The target is an outer membrane protein from Pseudomonadota, possibly a single domain of it.

Target sequence: MRIPVVATLLLALASTAQAATSITVDGRLNCIQSALSPGAAPCGTAATFQLAPGRYVMSLSANTMSCSPGGCAISSVTVQGGVLTAKWGVPVTTQPIVVDVGGNSAATLYGYVSDDVCSDNGGQATLLIQQAY

Starting minibinder sequence: MVRVFLYVFGFTNYEIYPVDDDGIYYFVKDKDKGKVYFVYNDPDRIELYEITKEDIEEYEKLQ

Computed backbone of the complex, before any changes:
Amino acid sequence: MRIPVVATLLLALASTAQAATSITVDGRLNCIQSALSPGAAPCGTAATFQLAPGRYVMSLSANTMSCSPGGCAISSVTVQGGVLTAKWGVPVTTQPIVVDVGGNSAATLYGYVSDDVCSDNGGQATLLIQQAY
Amino acid sequence: MVRVFLYVFGFTNYEIYPVDDDGIYYFVKDKDKGKVYFVYNDPDRIELYEITKEDIEEYEKLQ
């Protein structure tokens, strides 16, 4: 049973996705590995989270992600979402960007990094999300 | 990047057709559902839209 956030003052308790203002993205555990050879499929697991429809500002903070020990920085997280008829993905860096989440109910979004080889990635970033007007 | 984007949304049985030589525009045919999608792929964003054959013809006239 889904309860619309707008209607009831009693249900304005902070259990919405907006109350979760940060998502941790791990450079190895949330890495989607590109195909290593022609015909191979990608593999891995994106971080998932929920947002109500609306306009958000997203940025990375506390980013220590690397694509190898000792020098290869990962500077962005891909955030993707939308419904089947209109899907989107954007890179989020330390520079804030506006992300519009459409639809008429809470949406599942994904945050991940992608790399040719995920196994030697390290570090984490905080995906910071704030609702805007 | 297109294949990763499709993978994260759970596409598994599809064909990808580049439209241009620079890897910006693609058609994707979902073989399980028999649907065609248009993909715009650029460093700042990727977008996927379900399209009809009529939509494809209309877009080609605008290019």

All structures and binding outcomes here are computational predictions, and none was measured.

## Design 1

Y37E+E50S scored far below the starting design, and no reliable complex was predicted. Glu50, on binder strand 4, had rested against target Thr85 and formed a backbone hydrogen bond with it, while Tyr37, on strand 3, had no lasting target contact. Serine may have offered Thr85 too little surface, or the new charge at 37 may have unsettled the binder's fold.

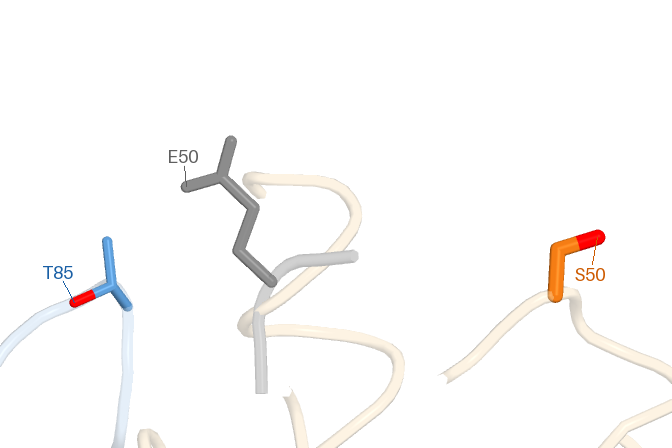
E50S near target Thr85, overlaid on the earlier pose, with the old side chain gray, the new one orange and the target's residues blue. Here and below, any dashes link polar atoms that lie close in one sampled model; the discussion ignores those that don't recur across predictions.

## Design 2

F9S+E47Y had a strongly negative predicted effect, leaving the binding mode uncertain. Phe9, on binder helix 1, had lain against target Gln80, Gly81, Lys87 and Tyr110, a patch that a small polar serine could hardly cover. Glu47, on strand 4, had only grazed target Lys87 and Trp88. Losing the ring seemed the likelier cause, though the substitutions were not separated.

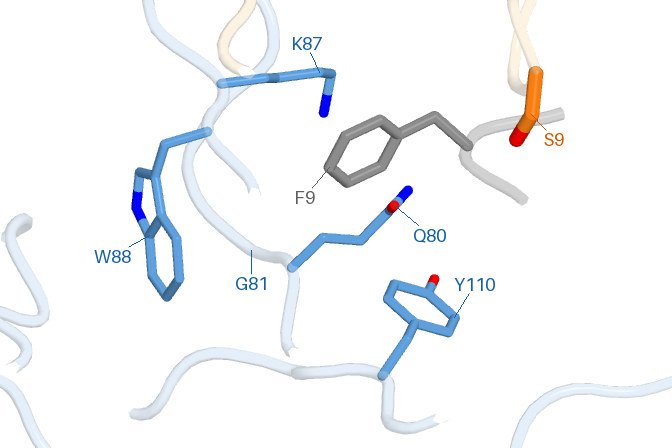
F9S overlaid on the earlier pose, with target Gln80, Gly81, Lys87, Trp88 and Tyr110.

## Design 3

With F9I+L48A, the design fell far below the starting one and could not be placed convincingly. Isoleucine kept position 9 hydrophobic but lacked the flat ring. Leu48, on binder strand 4, had paired its backbone with target Lys87 and packed against it. Both substitutions shortened side chains that met this lysine, possibly leaving its long aliphatic stem uncovered.

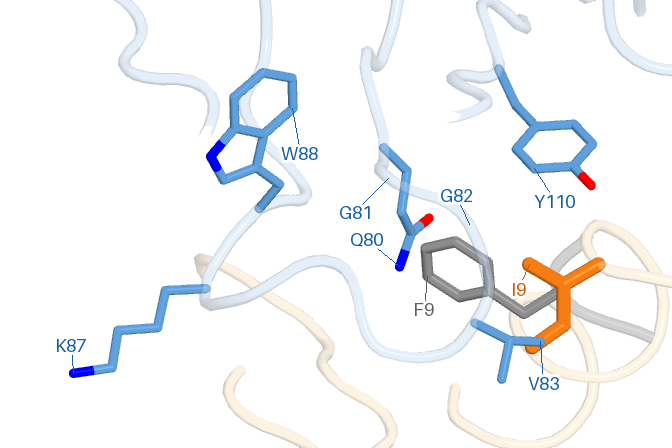
F9I among target residues including Gln80, Gly81, Lys87 and Tyr110.

## Design 4

Y40K+L48M scored above the starting design and became the working design. Met48 kept both the backbone hydrogen bond and the packing with target Lys87, and binder Arg45 gained contact with target Trp88. Position 40, on strand 3, had no persistent target contact as either residue. Flexible, unbranched methionine may have fitted the lysine better, but Lys40 could have helped indirectly.

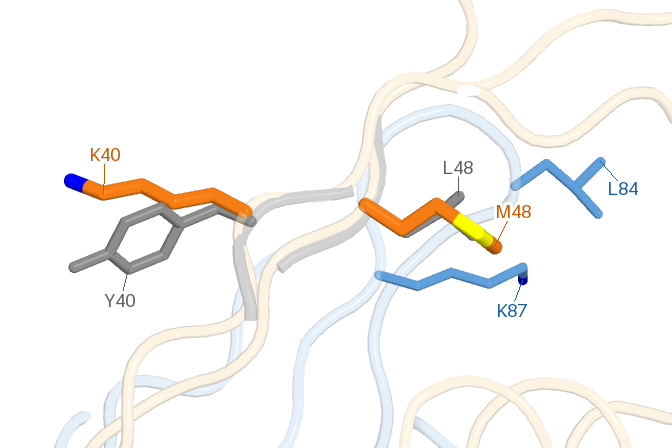
L48M and Y40K, with target Leu84 and Lys87.

## Design 5

The predicted effect of Y7D+E47M was neutral, and the working design stood. Tyr7, on binder helix 1, had been touching target Ile32 and Leu36, and aspartate gave up both. Met47 settled against target Trp88, which binder Arg45 no longer reached. Binder Arg3 gained hydrogen bonds to the backbone of target Gln33 and Ser34 and packed against the latter. These gains may have offset the losses.

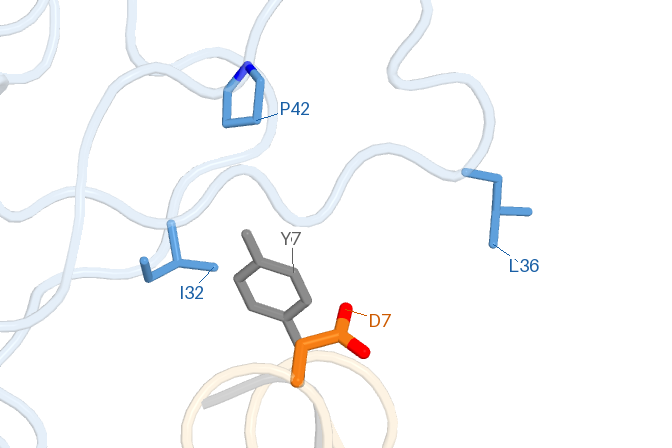
Y7D with target Ile32, Leu36 and Pro42.

## Design 6

F9I+E50N scored far below the working design, with no dependable placement on the target. It removed the ring that covered target Gln80, Gly81, Lys87 and Tyr110 and altered the residue paired with target Thr85. This second collapse with Ile9, beside a different substitution, suggested that hydrophobicity alone was insufficient there.

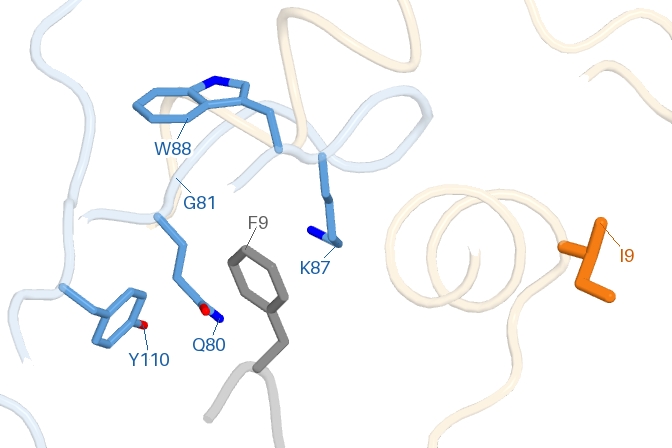
F9I overlaid on the earlier pose, with target Gln80, Gly81, Lys87, Trp88 and Tyr110.

## Design 7

For Y7I+E47W, the predicted effect was strongly negative, and the complex was poorly defined. Tyr7's contacts with target Ile32 and Leu36 had proved dispensable in design 5, so their loss was an incomplete explanation. Beta-branched isoleucine may have suited the helix poorly, or tryptophan may have crowded target Lys87 and Trp88, which Glu47 had merely brushed.

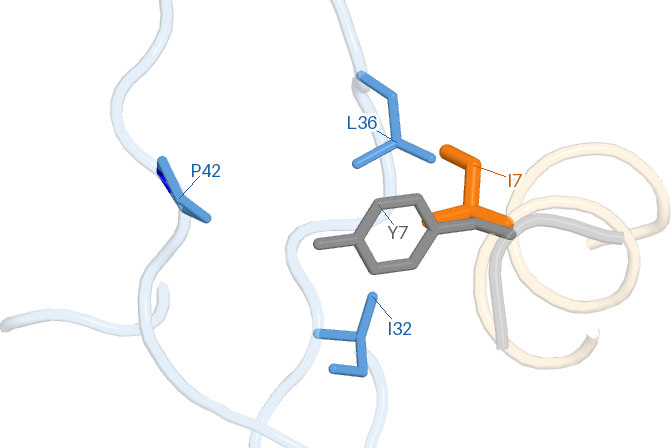
Y7I overlaid on the earlier pose, with target Ile32, Leu36 and Pro42.

## Design 8

V4Y+E50A landed far below the working design and yielded no trustworthy pose. Val4, on binder helix 1, had nestled among target Ile32, Ser34 and Tyr112, where a rigid ring may not have fitted. Alanine could in principle have kept the backbone bond to target Thr85, but it favors strands weakly and may have shared the blame.

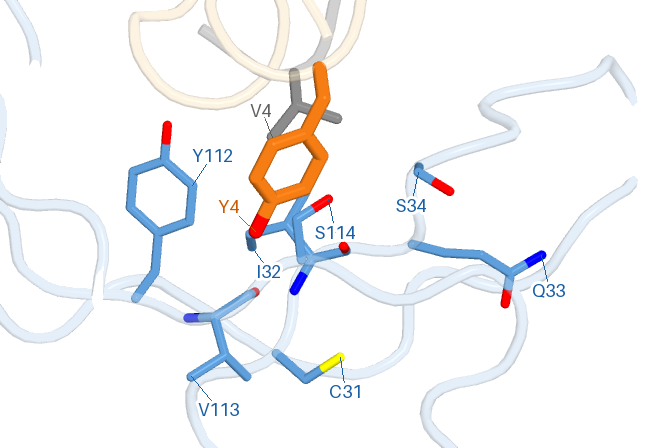
V4Y overlaid on the earlier pose, with target residues including Ile32, Ser34 and Tyr112.

## Design 9

F9M+M48L had a negative predicted effect. Met9 retained contact with target Lys87 but lost Gln80, Gly81 and Tyr110, suggesting that a slender chain could not replace the ring's broad face. Leu48 made the same contacts with target Lys87 as methionine, although this reversion may also have undone some of design 4's gain.

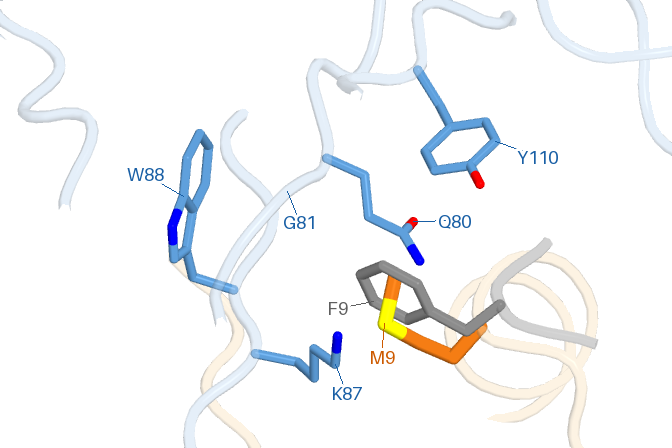
F9M with target Gln80, Gly81, Lys87, Trp88 and Tyr110.

## Design 10

V4R+E47L scored below the working design. Arg4 kept target Ile32, reached Pro42 and Ser114, and hydrogen-bonded to Ser34 and Ser114, but lost Tyr112. Leu47 took over contact with target Trp88 from binder Arg45. Binder Tyr7 moved from target Leu36 to Cys43 and the Gly44 backbone, and binder Val8 gained target Ile32. The new contacts may not have repaid the cost of putting a charge in valine's largely hydrophobic site.

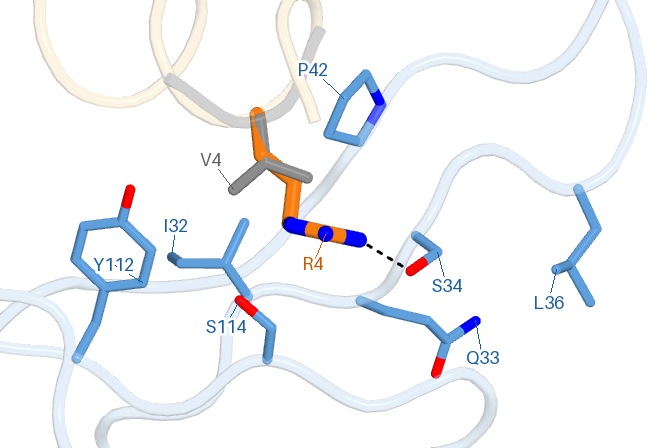
V4R with target residues including Ile32, Ser34, Pro42, Tyr112 and Ser114.

## Design 11

F38L+I56L scored level with the working design and was not kept. Neither position, on binder strand 3 and helix 2 respectively, had sustained contact with the target before or after. Both stayed hydrophobic, which presumably preserved the fold.

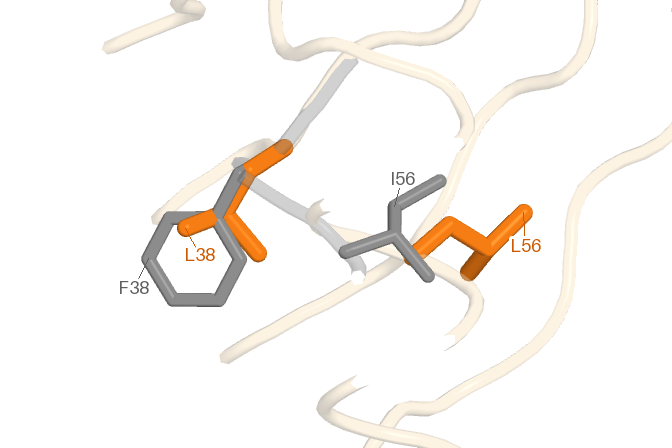
F38L and I56L, with no target residue close enough to be drawn.

## Design 12

The predicted effect of V19L+I56V was positive, making this the working design. Neither the binder's loop position 19 nor helix position 56 engaged the target, before or after. Binder Tyr7, however, left target Leu36, packed against Cys43 and Gly44, and hydrogen-bonded to the Gly44 backbone. Repacking within the binder may have adjusted helix 1, but that hydrogen bond had also appeared in design 10 and could not explain the gain alone.

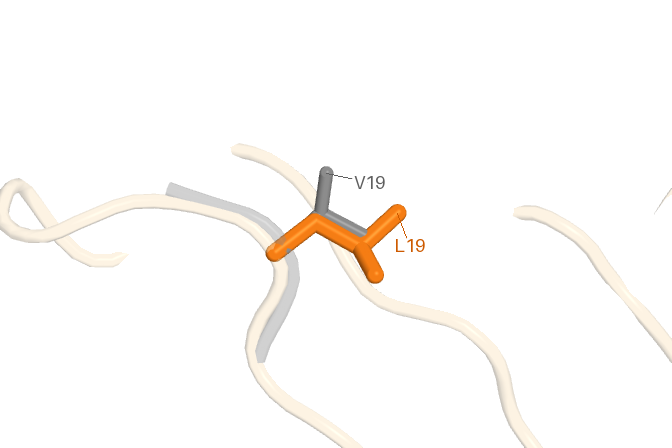
V19L, with no target residue close enough to be drawn.

## Design 13

E47S+I51L came in below the working design. Ser47, like glutamate, only skimmed target Lys87 and Trp88, and binder loop position 51 remained off the interface. Binder Tyr7 lost its hold on target Cys43 and Gly44. The substituted residues' own contacts did not explain the decline, which may have reflected a shift in the pose.

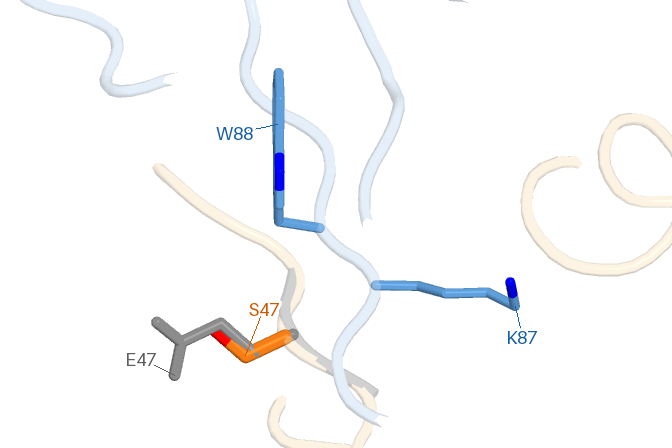
E47S with target Lys87 and Trp88.

## Design 14

Y49N+E50N was negative in its predicted effect. Tyr49, on binder strand 4, had packed against target Ala86, and Glu50 had paired with target Thr85. The asparagines made only glancing contact, the backbone bond to Thr85 disappeared, and binder Tyr7 lost target Cys43 and Gly44. Asparagine is a poor strand former, so this end of the pairing probably frayed.

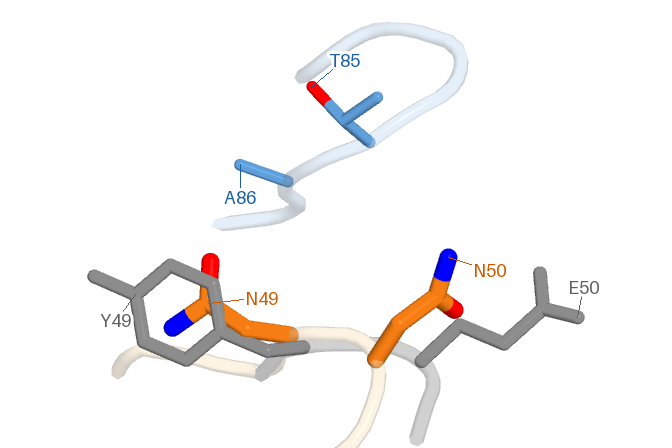
E50N and Y49N with target Thr85 and Ala86.

## Design 15

F9H+E50D scored below the working design. His9 still packed against target Gln80, Gly81 and Lys87 and added hydrogen bonds to Gln80 and the Gly81 backbone, but it lost Tyr110. Asp50 preserved the contacts with target Thr85, and binder Phe11 gained target Lys87. The smaller, polar ring may have been a weaker fit, though aspartate's low strand preference could also have mattered.

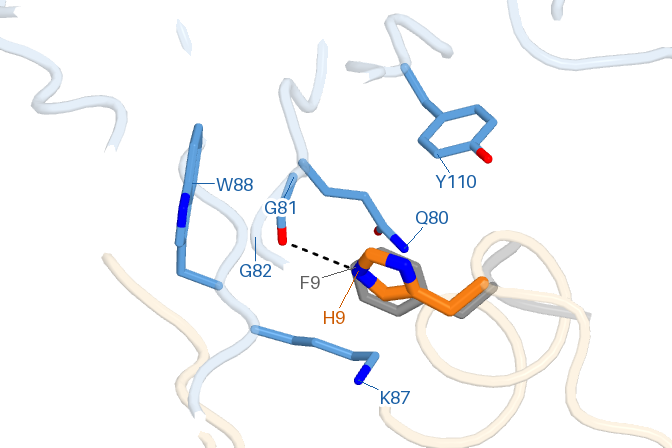
F9H with target residues including Gln80, Gly81, Lys87 and Tyr110.

## Design 16

A negative predicted effect followed R45Q+I46V, both on binder strand 4. Gln45 kept target Val90 but lost Trp88, whose ring could have favored arginine's flat, charged tip. Val46 held the backbone bond to target Gly89 without isoleucine's packing against it. Binder Tyr7 slipped from target Cys43 and Gly44 back to Leu36. The shorter side chains probably covered the target strand less well.

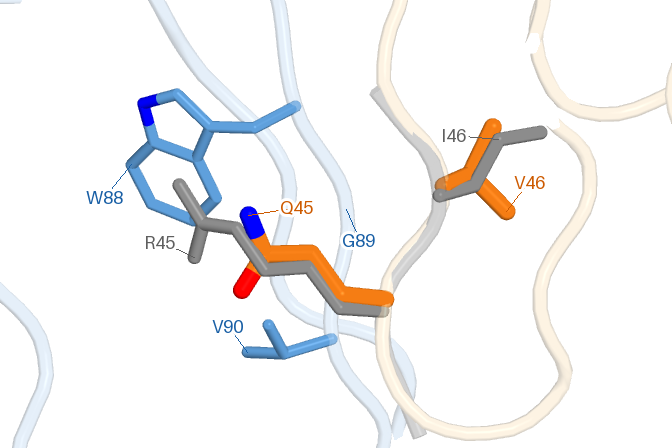
I46V and R45Q with target Trp88, Gly89 and Val90.

## Design 17

K33D+M48I scored far below the working design. Ile48 still paired with and packed against target Lys87, and binder loop position 33 stayed clear of the target. Binder Phe5 gained target Gly89, while Tyr7 lost target Cys43 and Gly44. These changes did not account for so large a drop; branching at 48 or the charge reversal at 33 may have been responsible.

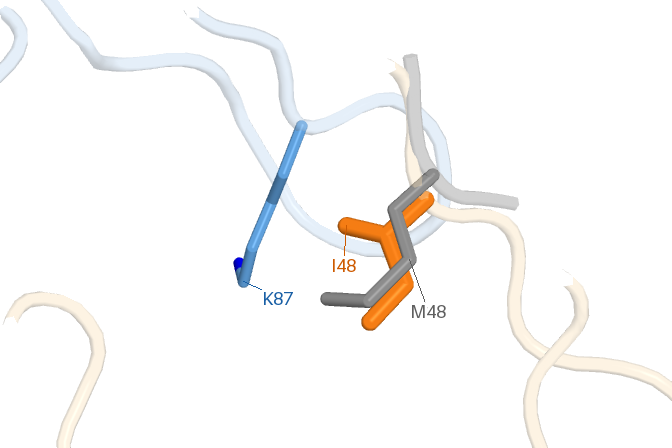
M48I with target Lys87.

## Design 18

R3Y+I46S had a strongly negative predicted effect, and no credible complex emerged. Arg3, on binder helix 1, had been in only marginal contact with target Ala40 and Pro42, whereas Ile46 had both paired with and covered target Gly89. Glycine leaves an open surface that serine could scarcely fill, making I46S the likelier, though unproven, cause.

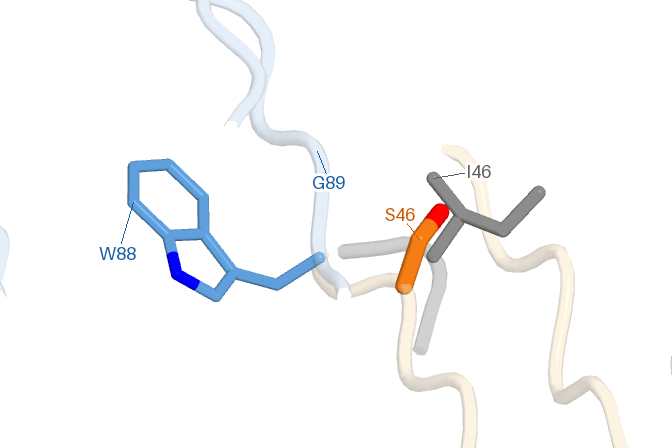
I46S overlaid on the earlier pose, with target Trp88 and Gly89.

## Design 19

R3K+F5Y finished far below the working design, its position on the target unresolved. Phe5, on binder helix 1, had packed against target Gln80, Lys87 and Trp88, with a hydrogen bond involving backbone to Gln80. The added hydroxyl may have lacked room or a polar partner. R3K was a conservative change at the rim, but a contribution from it could not be excluded.

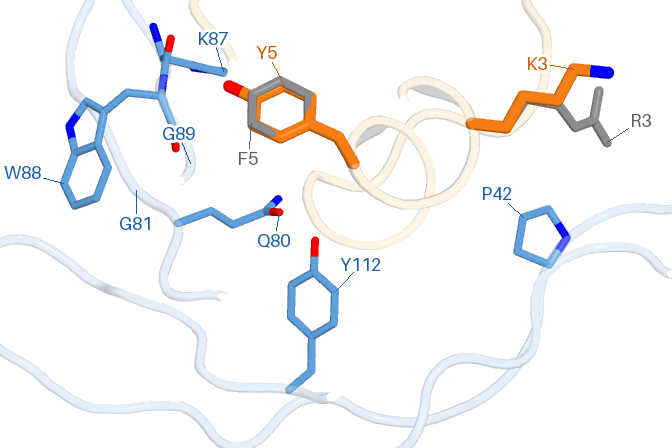
F5Y and R3K overlaid on the earlier pose, with target residues including Pro42, Gln80, Lys87 and Trp88.

## The final design

Design 12 was the best overall, carrying V19L+Y40K+L48M+I56V. It scored far above the starting design, with a confidently predicted interface. Of the substituted residues, only Met48 touched the target.

Final sequence: MVRVFLYVFGFTNYEIYPLDDDGIYYFVKDKDKGKVYFVKNDPDRIEMYEITKEDVEEYEKLQ

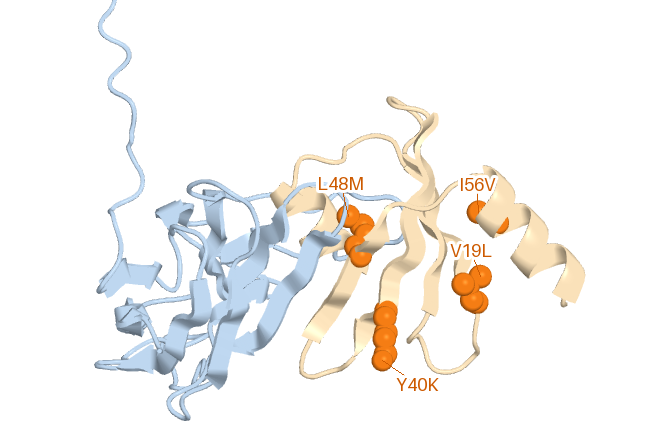
The final complex, with the target pale blue, the binder pale orange and the side chains that differ from the start as orange spheres.

## What the predictions favor

The predictions favored a binder strand paired with the target's Thr85 to Gly89 stretch through the backbones of Ile46, Met48 and Glu50. Its preferred side chains gave generous coverage: Arg45 against target Trp88 and Val90, hydrophobic Ile46 over Gly89, unbranched Met48 along Lys87, and aromatic Tyr49 against Ala86. Every design that shortened Glu50 scored lower.

On the binder's helix, the predictions favored compact Val4 by target Ile32, Ser34 and Tyr112, and phenylalanine at both 5 and 9, around Gln80 and Lys87. Val8, never varied, sat against target Ile32, Gln80, Tyr110 and Tyr112. Tyr7 reached target Pro42 to Gly44, but its contacts shifted readily and it was replaceable in one combination.

Substitutions always came in pairs, so these preferences remain inferences. The predictions argued against large residues at binder position 4, a hydroxyl on Phe5, any tested replacement of Phe9, large aromatics at 47, alanine or isoleucine at 48, and shorter side chains along the paired strand. Extra hydrogen bonds did not rescue designs that gave up hydrophobic packing on target Tyr110 or Tyr112, while conservative changes away from the interface could improve predicted binding.